The target is an alkylphosphonate utilization protein. The site we are looking at spans strands, loops and a short helical stretch, where many acidic side chains lie among hydrophobic and basic ones.

Here is the target sequence: MENLPDCPQCNCKYVYSDGSGLICPECNFEFQPSDVEEKVYKDSNGNILVDGDTVIITQNLKVKGASSSLKKGTKVKNIRLVEPEDGVHDISCKIPGFGAMMLKTSIVKKA

Our binder is an antibody Fv, which starts as: VH: QITLKESGPTLVKPTQTLTLTCTFSGFLKLTDLGSYSWIRQPPGKALEWLALIFPNDKKFNNPSLKSRLTVTKDTSKNQVVLTMTNMDPVDTATYYCARGRNARRLGYWGQGTLVTVSS VL: DIQMTQSPSSLSTSVGDRVTITCRASQGILPVLAWYQQKPGKAPKLLIYEAKRLRSGVASRFSGSGSGTDFTFTISSLQPEDVATYFCQQSMDEAWTFGQGTKLEIK

Modelled complex:
């Protein structure tokens, strides 16, 4: 079973090898496995996210173990973009009142 | 494939201003979304982060040195430049340029350049 | 600033031994922690990022674990080419810091 990385440019899951490198069939990006560190993260509006950005939560979220939900419109500062363990939660952050949390780039917008 | 190289003077006198240039290359078709850091290492000592420039030109300097440090990026020349004022012999160190997409993990480093500060 | 305290400061052990190096942060830093290997006269090389993720092309004998304030770097079976100084690095806050380093030698 071959577990090739997603395209770091467009996140396509159908990357293939030509024997000398990896090729994205969607955007024709040619890369090496180490270039996966160049992955582009985008918010819910398609804006590029980088570490240290401030984002805004775009919907109410239930927080496991908390008595209240995380409200739409909450600002989250100093985010970290990570490789998700579950394939979806790609933001690591701290939120006052909730502590350390993981968020999805799909449910935030760049402030 | 992405490579970095530091260039600049190797000998500087006390009180002079040090200017170091990091030249980077090896980007395929990607827009360069990398963040660039300057790090130094005095002989036999730990690494010390100096400055960072994000792809959106946002800049951060080590607070203990911030008034002495200026970092700029010229994307047309593929260069990041560090300027450090009022050099002192305690600033003798190997100076590294490093790059990370997320800046928080420095995956690409130059070879470093030793800068000696002495009279 | 978040201080990183790395231990031990030096370690001498035998080929094939398991090596463990720790970093402790003065406050919680989430798993945005990296481990670097530096050989004499060379630039640091990134081995582990996000506390536990092995960089592509790095040997599988290297691993990392931990969260919050306590992080561990492990070499499962020490090889001669692993003689180096190892550094952890946190980047949680705006002032990024490295640990003091651990010099690893073979006796």
């Amino acid at each position: 079973m071959e577990n090739l990385p997603d395209c770091p440019q467009c996140n396509c899951k159908y990357v293939y090898s030509d024997g000398s490198g990896l090729i994205c069939p969607e955007c024709n990006f040619e890369f090496q496995p180490s270039d996966v560190e160049e992955k582009v993260y985008k918010d819910s509006n398609g804006n590029i996210l980088v570490d240290g950005d401030t984002v805004i939560i775009t919907q109410n979220l239930k927080v496991k173990g908390a008595s209240s939900s995380l409200k739409k419109g909450t600002k989250v500062k100093n985010i970290r973009l990570v490789e998700p363990e579950d394939g979806v939660h790609d933001i690591s952050c701290k939120i006052p009142g909730f502590g350390a949390m993981m968020l999805k780039t799909s449910i935030v917008k760049k402030a | 494939q992405i490579t970095l190289k530091e260039s600049g003077p190797t000998l500087v006198k006390p009180t002079q201003t040090l200017t170091l240039t990091c030249t980077f290359s090896g980007f395929l078709k990607l827009t360069d979304l990398g963040s660039y850091s300057w790090i130094r290492q005095p002989p036999g000592k730990a690494l010390e982060w100096l400055a960072l420039i994000f792809p959106n030109d946002k800049k951060f300097n080590n607070p203990s040195l911030k008034s002495r440090l200026t970092v700029t990026k010229d994307t047309s020349k593929n260069q990041v430049v560090l300027t450090m004022t009022n050099m002192d012999p305690v600033d003798t160190a190997t100076y590294y340029c490093a790059r990370g997409r997320n800046a928080r993990r420095l995956g690409y480093w130059g070879q470093g350049t030793l800068v000696t500060v002495s009279s | 600033d978040i201080q990183m305290t790395q231990s031990p400061s030096s370690l001498s052990t035998s080929v094939g031994d398991r090596v463990t190096i720790t970093c402790r942060a003065s406050q919680g830093i989430l798993p945005v922690l990296a481990w670097y290997q530096q050989k004499p006269g060379k630039a640091p090389k990134l081995l582990i990022y996000e506390a536990k993720r092995l960089r592509s092309g790095v040997a599988s004998r290297f691993s990392g674990s931990g969260s919050g304030t306590d992080f561990t770097f492990t070499i499962s079976s020490l090889q001669p080419e692993d003689v180096a100084t190892y550094f952890c690095q946190q980047s949680m806050d705006e002032a990024w810091t490295f640990g003091q380093g651990t010099k690893l030698e073979i006796k």

Every structure and binding outcome here comes from prediction, and none has been measured. Residues are numbered sequentially along each chain, without an antibody numbering scheme. Each trial makes replacements in the best design so far, which we call the template.

## Trial 1: Heavy-chain CDR3

We begin with heavy-chain Y108F, at a tyrosine that grazes target Ser34, Asp35, Glu37 and Glu38. Predicted affinity is about the same, and the template stays. Phenylalanine still brushes the glutamates, suggesting that the hydroxyl adds little here.

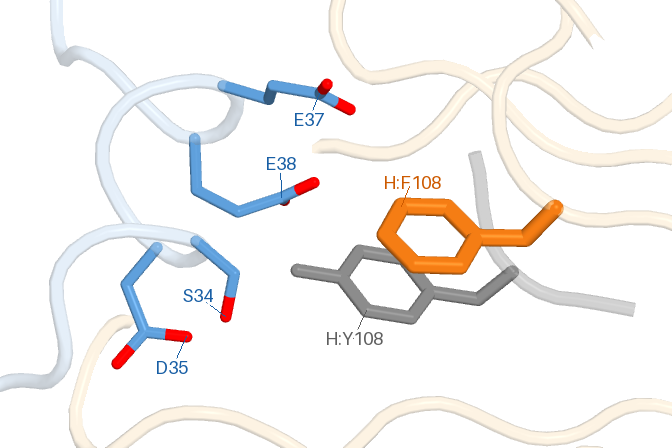
Heavy-chain Y108F, with the old side chain gray, the new one orange, and target Ser34, Asp35, Glu37 and Glu38 blue. The close-ups each come from a single predicted structure, whose polar contacts are dashed; the text goes by what most predictions agree on, which may be fewer bonds.

## Trial 2: Heavy-chain CDR1

Heavy-chain L33I reshapes a leucine resting against target Val40 and Ile48. The complex is predicted to be about as stable, so we keep leucine. Isoleucine meets target Glu38 and Val40, apparently an even trade.

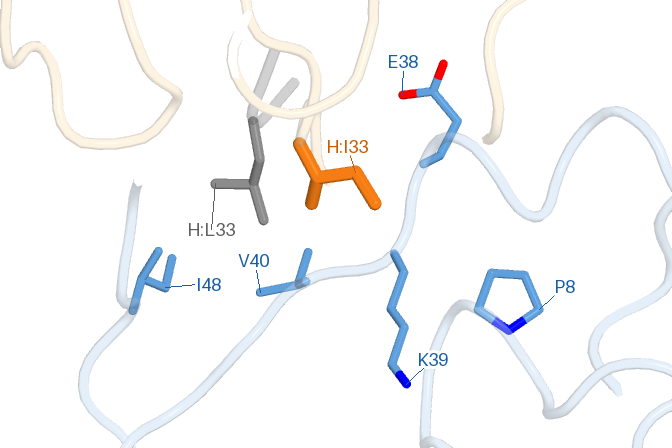
Heavy-chain L33I near target Glu38, Val40 and Ile48.

## Trial 3: Light-chain framework and CDR3

Now we pair light-chain Y49F and S91N. The tyrosine hydrogen-bonds to target Glu83, and the serine's backbone to target Arg80. Predicted affinity hardly moves, and neither replacement is kept. Phenylalanine has no lasting contact and asparagine only skims Arg80, so the original bonds seem dispensable, or their loss is offset.

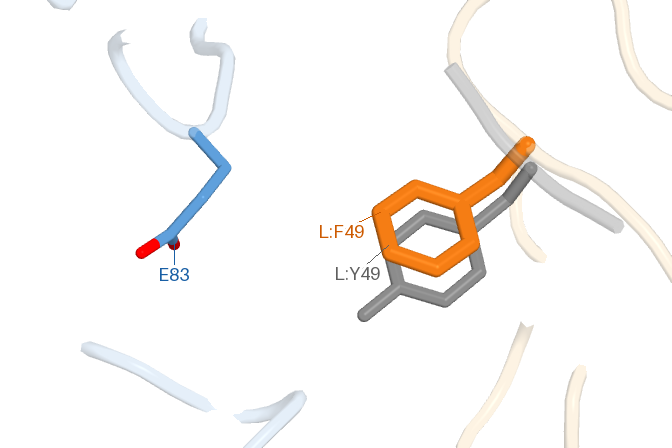
Light-chain Y49F beside target Glu83.

## Trial 4: Heavy-chain CDR1

Heavy-chain L28Y replaces a leucine lying against target Phe29. Predicted stability is essentially unchanged, and the template stands. Tyrosine keeps that contact and reaches target Glu38, a reminder that extra contact need not bring a gain.

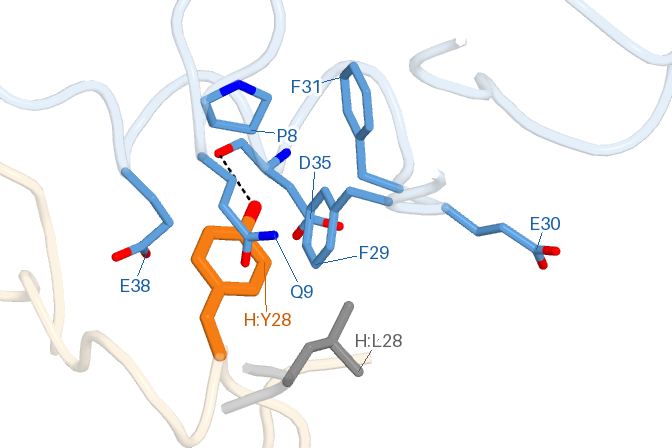
Heavy-chain L28Y with target Phe29, Glu38 and their neighbors.

## Trial 5: Light-chain CDR2

Light-chain E50G removes a glutamate that touches target Val82 and Glu83, bonding to the latter's backbone despite their like charges. Predicted affinity is similar, so glutamate remains. Glycine makes no steady contact, and the pose shifts, bringing heavy-chain Lys58 against target Gly52 and heavy-chain Ala103 against target Asp51. These contacts and reduced repulsion may balance the losses.

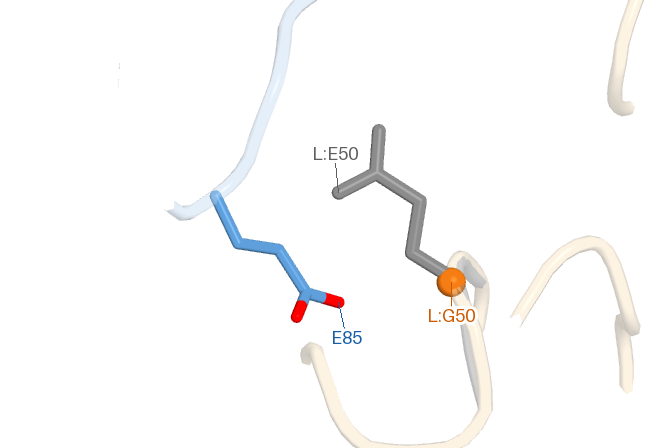
Light-chain E50G near target Glu85, with the old binder overlaid on the new pose.

## Trial 6: Heavy-chain CDR1 and light-chain CDR3

Next come heavy-chain K29L and light-chain M92F. The lysine has no regular partner, while the methionine leans on target Lys94. The pair is predicted to stabilize the complex and enters the template.

Heavy-chain Leu29 is also unengaged, but light-chain Phe92 lies across target Cys93, Lys94 and Ala100. The ring's broader packing is a plausible cause, though we cannot separate the replacements.

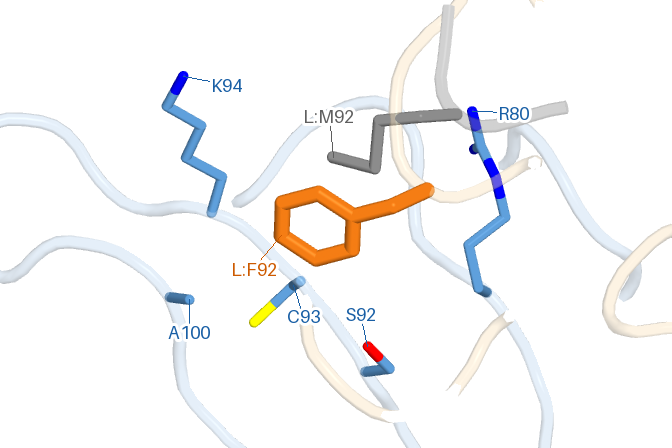
Light-chain M92F with target Cys93, Lys94 and Ala100.

## Trial 7: Heavy-chain CDR2 and CDR3

Consider heavy-chain N56S, R101L and R105Q together. Asn56 hydrogen-bonds to target Asp53, Arg101 contacts target Glu38, and Arg105 forms salt bridges with target Glu37 and Glu83. Predicted affinity is lower, and the template holds. The variant cannot be placed reliably, so we have no new contacts to read. Removing positive charge opposite an acidic surface may contribute.

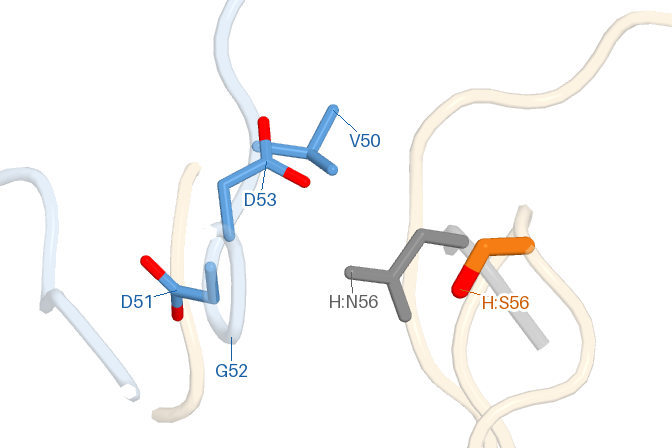
Heavy-chain N56S, overlaid on the earlier pose, near target Val50, Asp51, Gly52 and Asp53.

## Trial 8: Across the heavy-chain loops

Here we combine heavy-chain L28S, P55A and G107S. Of the old residues, only the proline consistently touches the target in this template, at Val50. Predicted affinity is higher, and all three are carried forward.

Ser28 stays free, Ala55 keeps the Val50 contact, and Ser107 hydrogen-bonds to target Glu37. Heavy-chain Arg104 also gains a bond to target Asn78. A small hydroxyl suits a carboxylate and may help, but the credit belongs to the set.

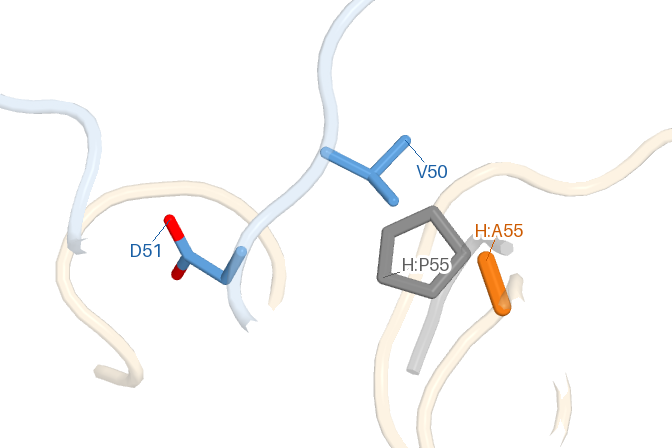
Heavy-chain P55A beside target Val50 and Asp51.

## Trial 9: Heavy-chain CDR3 and light-chain CDR1

Heavy-chain A103Y comes with light-chain Q27D. The alanine's backbone bonds to target Asp51 and Leu81, and the glutamine brushes target Lys94. Together they are predicted to destabilize the complex, and both are dropped.

Tyrosine keeps the Leu81 bond and reaches target Tyr41, Val82 and Glu83, but the loop loses backbone bonds to Asp51. Its bulk may displace the loop, although the aspartate, which loses touch with Lys94, could share the blame.

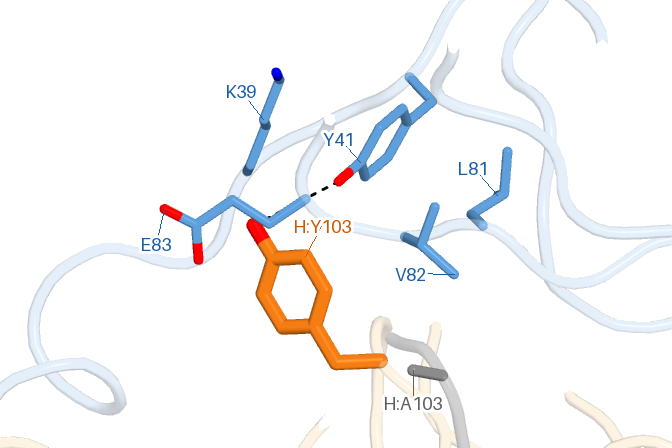
Heavy-chain A103Y among target Tyr41, Leu81, Val82 and Glu83, with the old binder overlaid on the new pose.

## Trial 10: Heavy-chain CDR2

Heavy-chain A55M lengthens the side chain facing target Val50. There is no clear change in predicted affinity, so alanine stays. Methionine meets the same valine, and its extra length seems to offer little.

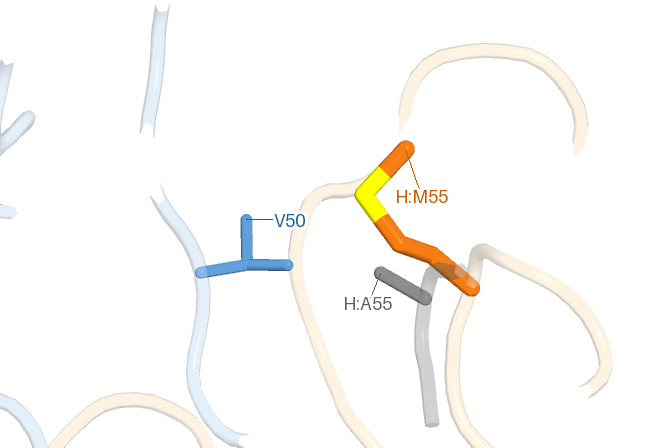
Heavy-chain A55M beside target Val50.

## Trial 11: Heavy-chain CDR3

Heavy-chain N102K replaces an asparagine that bonds to the backbone of target Glu37 and rests on target Tyr41. Predicted affinity is far lower, and we retain asparagine. Lysine hydrogen-bonds to Tyr41 and forms a salt bridge with target Glu83, but gives up the backbone bond. The short amide's fit probably matters more than added charge.

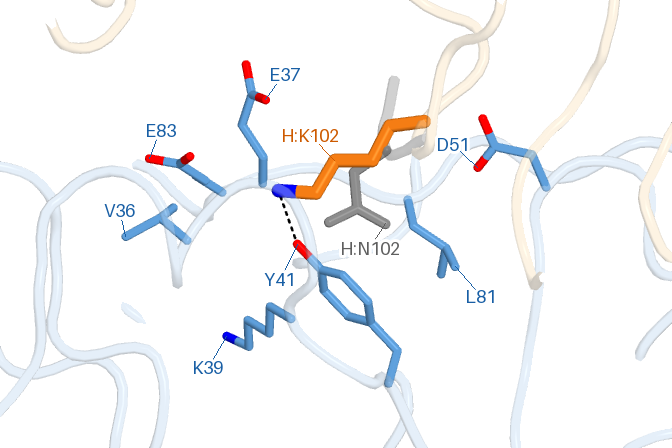
Heavy-chain N102K among target Glu37, Tyr41 and Glu83.

## Trial 12: CDR2 of both chains

Now take heavy-chain N56R and K58T with light-chain R53H. On the target, the asparagine engages Val50, Gly52 and Asp53, the lysine skims Gly52 and Thr54, and the arginine pairs with Asp6 and Glu83. Modelled stability is about level, leaving the template in place.

Heavy-chain Arg56 forms a salt bridge with Asp53 but approaches positively charged target Lys110, while threonine and histidine make only glancing contact. Gains and losses may cancel.

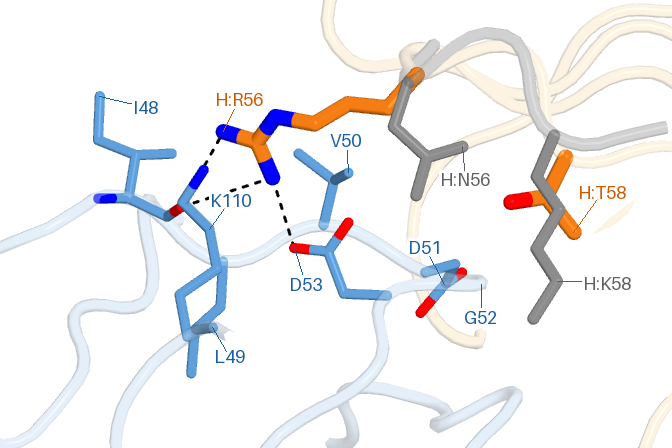
Heavy-chain N56R and K58T near target Val50, Gly52, Asp53 and Lys110.

## Trial 13: Light-chain CDR2

Light-chain E50K reverses the charge lying against target Val82 and Glu83. It is predicted to destabilize the complex greatly and is set aside.

Lysine keeps the bond to Glu83's backbone but now lies against target Glu85, and the heavy-chain CDR3 loses bonds to target Asp51 and Asn78. Since glycine is tolerated in an earlier template, disruption by lysine seems likelier than a need for glutamate.

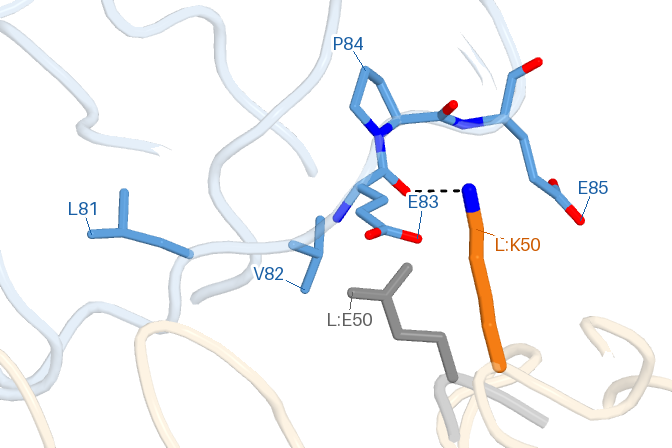
Light-chain E50K with target Val82, Glu83 and Glu85.

## Trial 14: Heavy-chain CDR3 and light-chain CDR2

This trial joins heavy-chain A103D and S107T with light-chain L54I. The alanine's backbone bonds to target Asp51 and Leu81, the serine bonds to target Glu37, and the leucine grazes target Asn3. Predicted affinity falls, so none is adopted.

Aspartate preserves the backbone bonds, while threonine and isoleucine lack steady partners. The lost Glu37 bond or the added negative charge near Asp51 could be responsible.

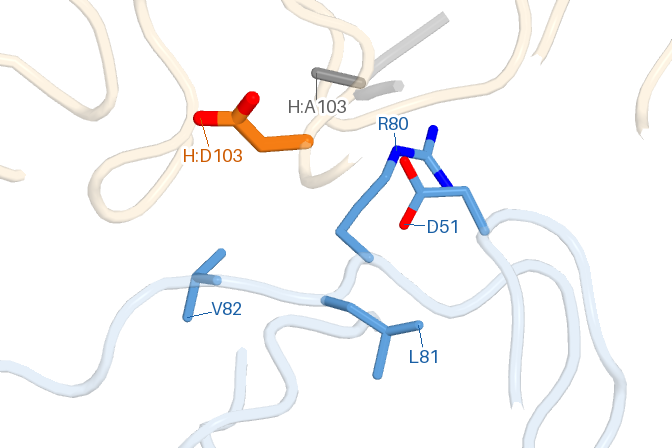
Heavy-chain A103D near target Asp51, Arg80, Leu81 and Val82.

## Trial 15: Light-chain CDR2

Light-chain R53S shortens a residue that forms salt bridges with target Asp6 and Glu83 and bonds to Glu83's backbone. The replacement is predicted to stabilize the complex and joins the template.

Serine itself has no persistent contact. Some heavy-chain bonds disappear, but heavy-chain Lys58, Ala103 and Arg104 gain contacts with target Thr54, Glu83 and Glu37, respectively. Perhaps the smaller residue lets the heavy chain settle better. The earlier histidine is bulkier and comes with other replacements, so it offers no clean comparison.

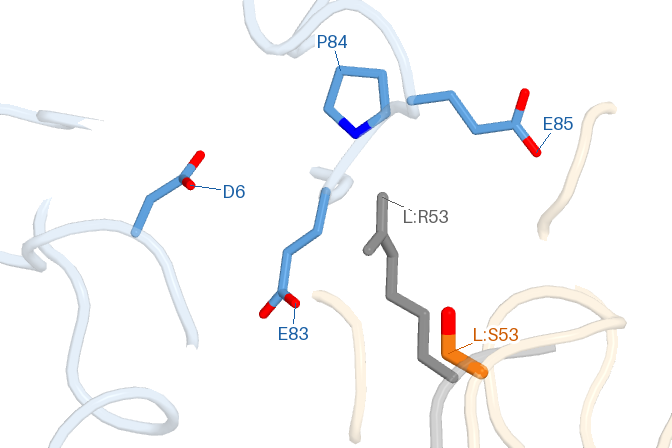
Light-chain R53S near target Asp6, Glu83, Pro84 and Glu85.

## Trial 16: Both CDR3 loops and the framework

We combine heavy-chain R101S with light-chain Y49I and S91R. The arginine forms a salt bridge with target Glu38 and bonds to the target backbone there and at Lys39. The tyrosine grazes target Glu83, and the serine's backbone bonds to target Arg80. Predicted affinity is much lower, and the template is retained.

The new light-chain residues keep those contacts, whereas heavy-chain Ser101 merely rests against Glu38. Losing arginine's polar interactions is the likeliest cause, though it is not isolated.

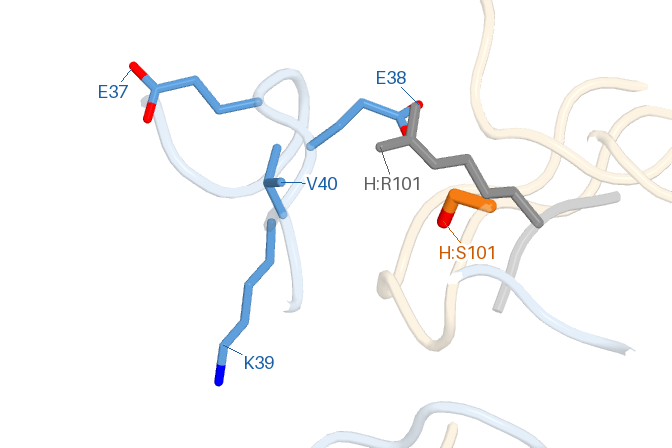
Heavy-chain R101S with target Glu37, Glu38, Lys39 and Val40.

## What the predictions favor

The best design carries heavy-chain L28S, K29L, P55A and G107S with light-chain R53S and M92F. Its predicted affinity is far higher than the starting design's, and its interface is modelled with moderate confidence.

Here is its sequence: VH: QITLKESGPTLVKPTQTLTLTCTFSGFSLLTDLGSYSWIRQPPGKALEWLALIFANDKKFNNPSLKSRLTVTKDTSKNQVVLTMTNMDPVDTATYYCARGRNARRLSYWGQGTLVTVSS VL: DIQMTQSPSSLSTSVGDRVTITCRASQGILPVLAWYQQKPGKAPKLLIYEAKSLRSGVASRFSGSGSGTDFTFTISSLQPEDVATYFCQQSFDEAWTFGQGTKLEIK

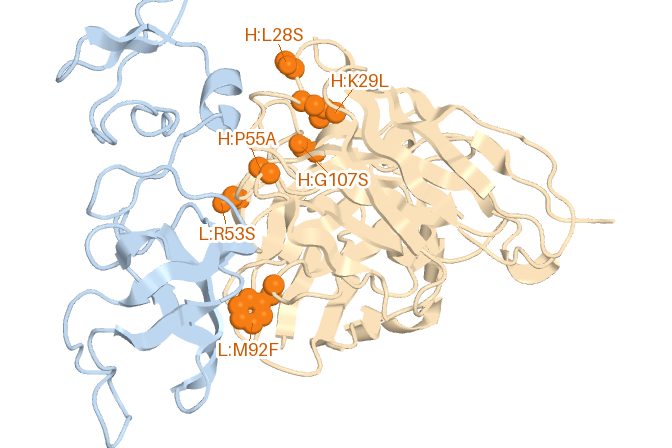
The final complex, with the target pale blue, the binder pale orange, and side chains that differ from the start as orange spheres.

So what does this target want? The predictions favor a positively charged heavy-chain CDR3, with Arg99 and Arg101 facing target Glu38, Arg104 facing target Glu37 and Glu83, and Arg105 facing target Asp51. Alongside them, they favor compact, neutral residues: asparagine at heavy-chain 102 and, less certainly, alanine at 103 and serine at 107.

Around that loop, the favored design sets hydrophobic heavy-chain residues 33 and 55 against target Val50, and polar heavy-chain residues 56 and 58 against target Asp53 and Thr54. Its light chain offers an aromatic ring at 92 to target Cys93, Lys94 and Ala100, and has a small serine at 53.

The predictions disfavor lysine at heavy-chain 102 or light-chain 50, along with combinations that strip arginines from the heavy-chain CDR3 or put bulk or negative charge at its position 103. Even on this acidic surface, positive charge appears to help only where the side chain fits.